Researcher: How does a binder hold on to a helical surface where acidic and basic side chains surround a few hydrophobic ones? Covering charged groups costs them their water, so they need partners. The target is the UPF0145 protein MJ1413 from Methanocaldococcus jannaschii, and the binder is a nanobody.

Target: MGGMITTTTPYIEGKKIIKYLGFVHGVASVYVTVKYYEDVKDAYERALRESEDTALIRMVDNAKKLGANAIIGINSNYAMVGEKGDMIMVGIYGTAVVVEEDG

Starting nanobody: QVQLVESGGGMVQPGGSLRLSCAASGFTFQDYSMSWVRRAPGKGPEWVSYIATSGQDTVYADSVKGRFTISRDNAKNTLYLQMNSLKPEDTALYYCARLKRWSNWEYDYWGQGTQVTVSS

Predicted complex (target, then binder):
Amino acid sequence: MGGMITTTTPYIEGKKIIKYLGFVHGVASVYVTVKYYEDVKDAYERALRESEDTALIRMVDNAKKLGANAIIGINSNYAMVGEKGDMIMVGIYGTAVVVEEDG
Amino acid sequence: QVQLVESGGGMVQPGGSLRLSCAASGFTFQDYSMSWVRRAPGKGPEWVSYIATSGQDTVYADSVKGRFTISRDNAKNTLYLQMNSLKPEDTALYYCARLKRWSNWEYDYWGQGTQVTVSS
């Protein structure tokens, strides 16, 4: 239902790349907020997941605007940022392509 | 036993407004990012909007930016979509979808949908 194939690999088995549409990325940052009675490790993991989700949707949205049906070579970078080191920043990037069945 | 139940659809004239709700149960709602996805007659699914687990970040498809607002109330386990300035091309069955944890853009549960019809 999302319609966009995403992969860390440079190719998708069974499909051929018919068009290279270019570099795409998504960036997100989220404050780590510790809930009452929550283990701090759980708060950091939740914030990381939230940042990853948002960065991914931003990258996919950008790829759709280029007319892509797939993103290959996906990679990510993580940083702790903010004045107190209390934000997780995620950058995710890849190559937007059009693929079709390899016939 | 994950359940997502959409409501609030209906018939409305162009330029009108509707507010969709999605009641979630059977899982820890606040731990999942959520989306609205719509399916127009004769077409495949189209992603509409996304909201992060905390509600801090939202993303919209270009076709709905400035007209639709996604929100969530984690205390009530409810996702919302406020739809303003509705157009005939917004006519679709609207689904609430849960983003699969640790997965890129896969939705593992969907509701049955609520119909929105925009016509003169």

Modeller: The structures and binding effects here all come from computation, not measurement. Numbering runs sequentially along each chain, following no antibody scheme.

Researcher: Does tyrosine in place of Val59, in the binder's CDR2, weaken or strengthen binding?

Modeller: It greatly weakens predicted binding. Valine rests against target Ile57, whereas the tyrosine variant has no reliable modelled placement. The ring may be too large for that spot. Valine stays.

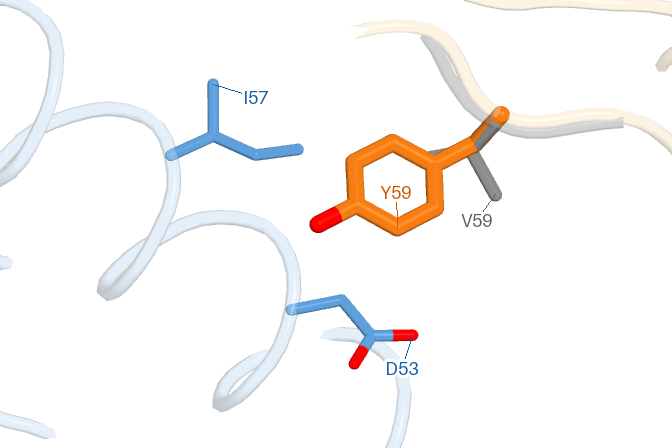
Tyrosine (orange) in place of Val59 (gray), with the old binder laid onto the new pose and target Asp53 and Ile57 in blue. Dashes in these pictures mark polar contacts in a single prediction; the text counts only contacts that most of the models share.

Researcher: With glycine in place of Asn104, in CDR3, does the nanobody lose or gain affinity?

Modeller: It gains predicted affinity and becomes the running best. Asparagine lies against target Leu56, which glycine only grazes. The contacts don't explain the gain, though glycine's flexibility might let the loop settle more comfortably.

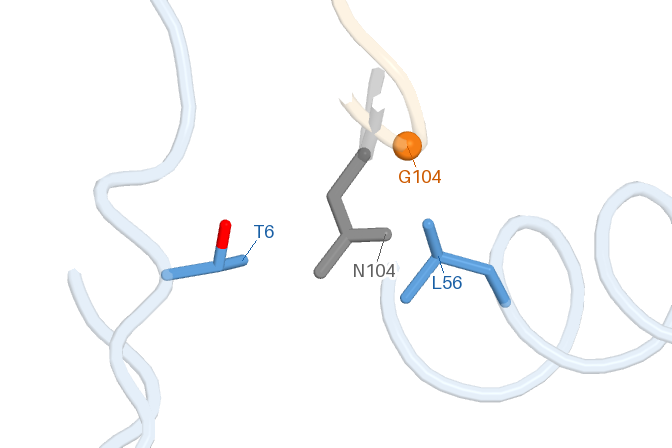
Glycine in place of Asn104, with target Thr6 and Leu56.

Researcher: Should I expect glycine in place of Ala52, in CDR2, to boost binding?

Modeller: No, expect little change. Alanine's contact with target Glu50 mostly disappears. Elsewhere, binder Asp31 gains a salt bridge to target Arg49, while binder Trp47 leaves target Asp61, so the changes may cancel. Alanine stays.

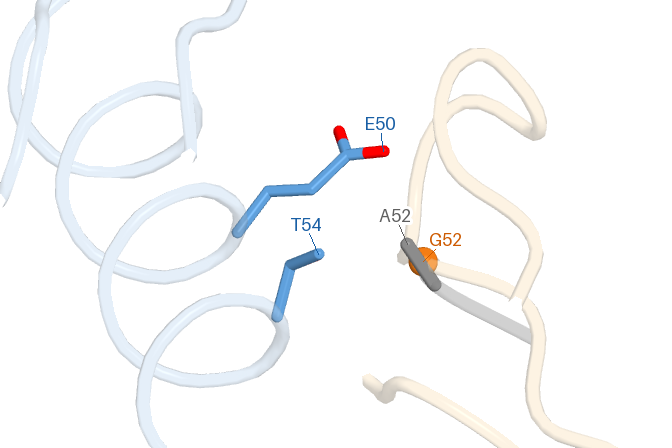
Glycine in place of Ala52, with target Glu50 and Thr54.

Researcher: Does glutamate in place of Trp105, in CDR3, weaken or strengthen binding?

Modeller: Neither; predicted binding is about steady. Tryptophan hydrogen-bonds to target Thr6 and lies against it, Leu56 and Val60. Glutamate instead forms a salt bridge with target Lys64, which may offset the lost packing. Tryptophan is kept.

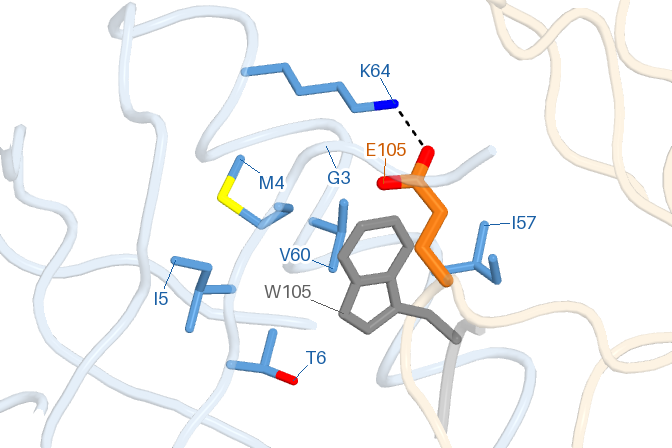
Glutamate in place of Trp105, with target Thr6, Val60 and Lys64.

Researcher: Does the variant with asparagine in place of Ala52 lose or gain affinity against the running best?

Modeller: It loses predicted affinity and is dropped. Alanine sits against target Glu50, but asparagine only brushes target Glu50 and Thr54, and binder Ser54 loses its hydrogen bond to that glutamate. The larger amide may unsettle the loop, despite new contacts elsewhere.

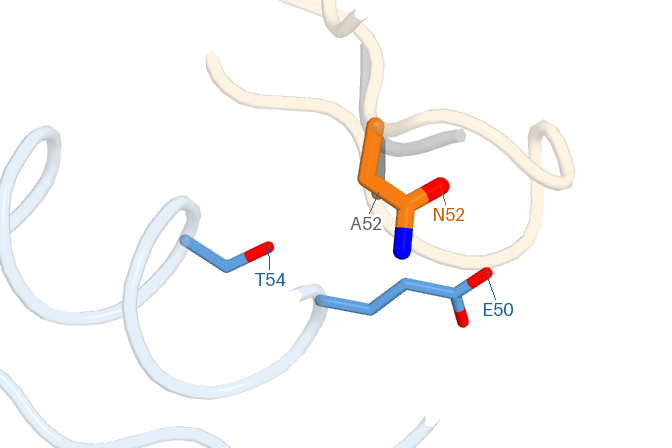
Asparagine in place of Ala52, with target Glu50 and Thr54.

Researcher: Should I expect a boost from serine in place of Ala52?

Modeller: Yes, a boost is predicted, making this the running best. Serine keeps the packing against target Glu50 and adds a hydrogen bond to it. The binder's Ser54 backbone also bonds to that glutamate, and its Gln56 reaches target Val30 and Tyr31. A small hydroxyl seems to satisfy the carboxylate without crowding.

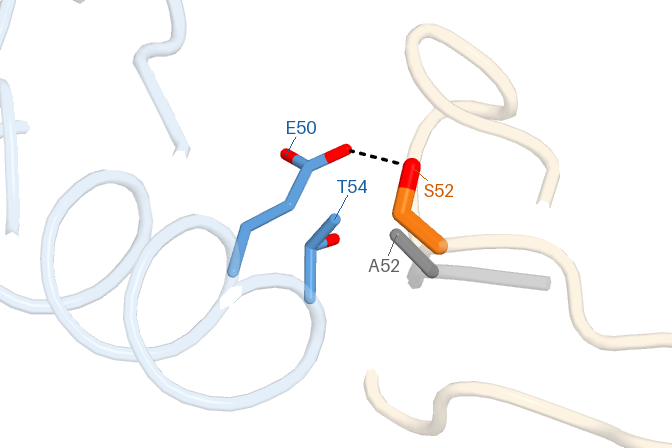
Serine in place of Ala52, with target Glu50 and Thr54.

Researcher: Is binding weaker or stronger with arginine in place of Thr53, in CDR2?

Modeller: Slightly weaker in the prediction, so threonine stays. Threonine hydrogen-bonds to target Glu50. Arginine bonds to it through the backbone and forms a salt bridge with target Asp53, but binder Tyr50 and Leu99 lose their packing against that aspartate. The charge pair perhaps fails to repay that loss.

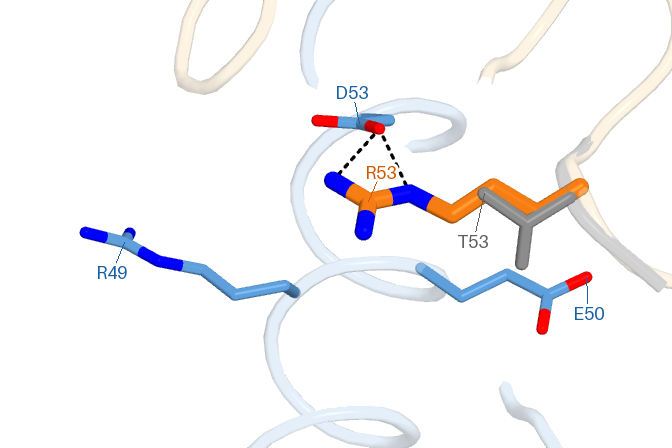
Arginine in place of Thr53, with target Arg49, Glu50 and Asp53.

Researcher: Is affinity lost or gained with asparagine in place of Tyr50, in CDR2?

Modeller: Predicted affinity falls sharply. Tyrosine spans target Asp53, Thr54 and Ile57, hydrogen-bonding to the threonine's side chain and backbone. With asparagine, no dependable binding arrangement emerges. A short amide probably cannot replace the ring's surface and reach, and tyrosine remains.

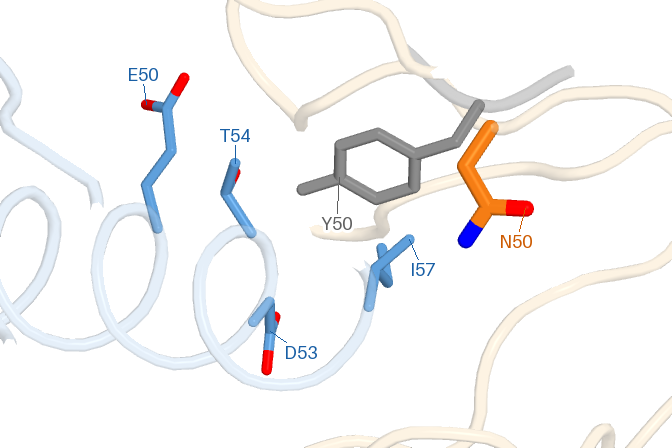
Asparagine in place of Tyr50, with target Asp53, Thr54 and Ile57.

Researcher: Should I expect asparagine in place of Thr53 to improve binding?

Modeller: No, expect about the same. Asparagine touches target Glu50 without threonine's hydrogen bond, suggesting that this bond is dispensable or that shifts elsewhere compensate. The running best is unchanged.

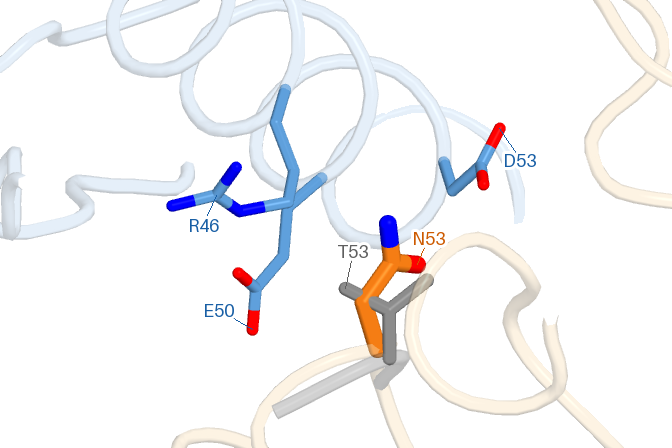
Asparagine in place of Thr53, with target Arg46, Glu50 and Asp53.

Researcher: Does serine in place of Thr53 weaken or strengthen binding?

Modeller: It strengthens predicted binding and is carried forward. Serine keeps the hydrogen bond to target Glu50. Binder Asp57 gains a salt bridge to target Arg58, but it also does so in the arginine and asparagine variants, so that alone cannot explain the gain. Keeping the hydroxyl while shedding a methyl may ease the fit.

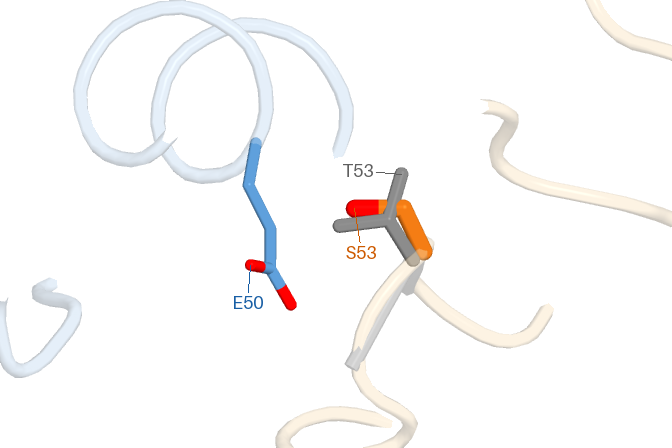
Serine in place of Thr53, with target Glu50.

Researcher: Does the variant with tyrosine in place of Ser52 lose or gain affinity?

Modeller: It loses a great deal of predicted affinity, and serine stays. Serine nestles against target Glu50 and hydrogen-bonds to it, while the tyrosine variant cannot be placed with confidence. There is probably no room for a ring.

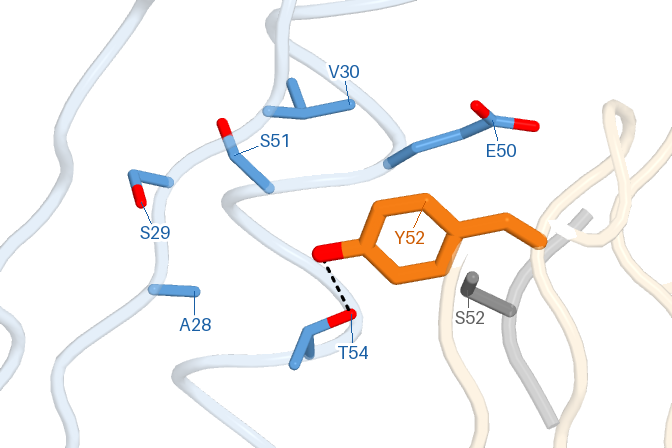
Tyrosine in place of Ser52, with target Val30, Glu50 and Thr54.

Researcher: Should I expect threonine in place of Ser52 to boost binding?

Modeller: No, expect a large decline. Threonine still touches target Glu50 but loses the hydrogen bond, and binder Ser33 and Leu99 lose their contacts with target Asp53. Branching near the backbone may misdirect the hydroxyl and shift the interface. Serine is retained.

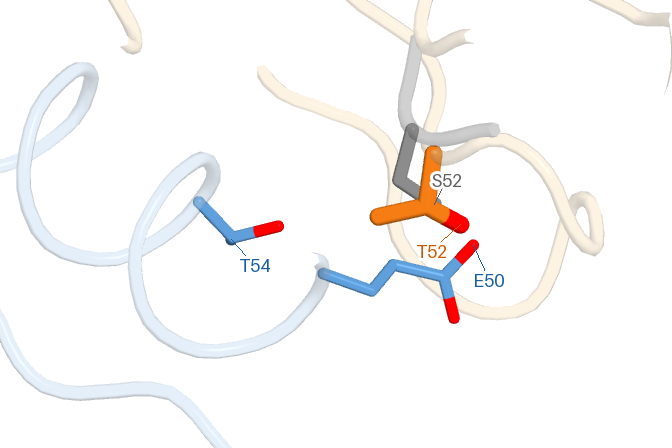
Threonine in place of Ser52, with target Glu50 and Thr54.

Researcher: Does phenylalanine in place of Tyr107, in CDR3, weaken or strengthen binding?

Modeller: Neither; modelled binding holds roughly steady. Tyrosine only skims target Ile57, and phenylalanine meets target Met1 instead. Binder Ser53 loses its hydrogen bond to target Glu50, while packing increases elsewhere. The tyrosine hydroxyl appears to matter little, and the mutation is not kept.

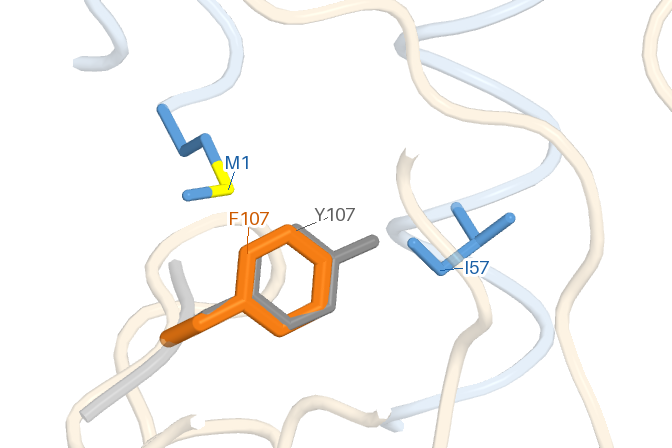
Phenylalanine in place of Tyr107, with target Met1 and Ile57.

Researcher: With valine in place of Ser54, in CDR2, is affinity lost or gained?

Modeller: Predicted affinity drops, so serine stays. Serine makes side-chain and backbone hydrogen bonds to target Glu50, whereas valine merely leans against it. Covering a carboxylate with hydrocarbon while removing its partners is the likely cost.

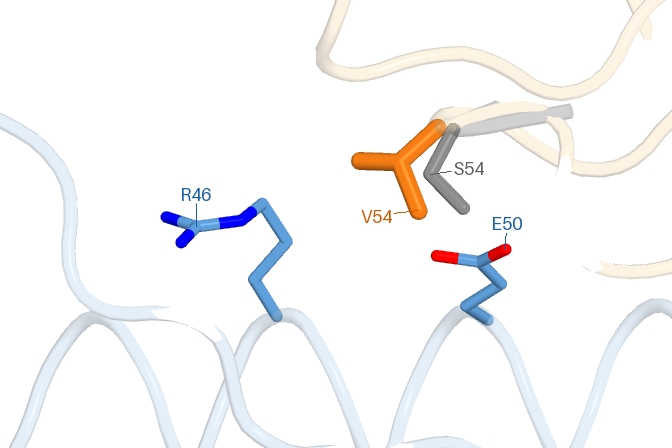
Valine in place of Ser54, with target Arg46 and Glu50.

Researcher: Which variant comes out best overall?

Modeller: The one with serine in place of Ala52, serine in place of Thr53 and glycine in place of Asn104. Its predicted binding is far better than the starting design's, although the modelled interface is only moderately certain.

Its sequence: QVQLVESGGGMVQPGGSLRLSCAASGFTFQDYSMSWVRRAPGKGPEWVSYISSSGQDTVYADSVKGRFTISRDNAKNTLYLQMNSLKPEDTALYYCARLKRWSGWEYDYWGQGTQVTVSS

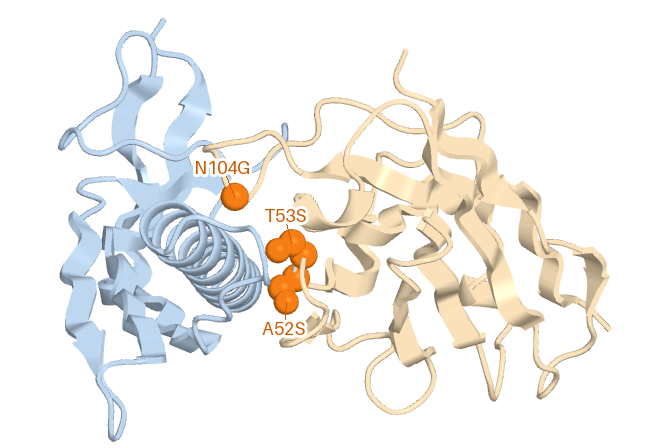
The final complex, with the target pale blue, the binder pale orange and side chains that differ from the start as orange spheres.

Researcher: What does this target want from a binder?

Modeller: The predictions favor small hydrogen-bond donors around target Glu50, supplied by serines at binder positions 52, 53 and 54. Position 52 is particularly selective: alanine and glycine trail serine, asparagine does worse than alanine, and threonine and tyrosine fall far behind serine. Position 53 is more forgiving.

They also favor keeping binder Tyr50 across target Asp53, Thr54 and Ile57, with compact binder Val59 against that isoleucine. In the model, binder Ser33, Asp57 and Asp62 partner target Asp53, Arg58 and Lys65 respectively, though no variant tests them. In CDR3, glycine is preferred to asparagine at 104, while 105 and 107 tolerate the replacements tried.

The binder changes to avoid, on these predictions, are bulk or branching at 52, a hydrophobic side chain like valine at 54, a short amide at 50 and a large ring at 59.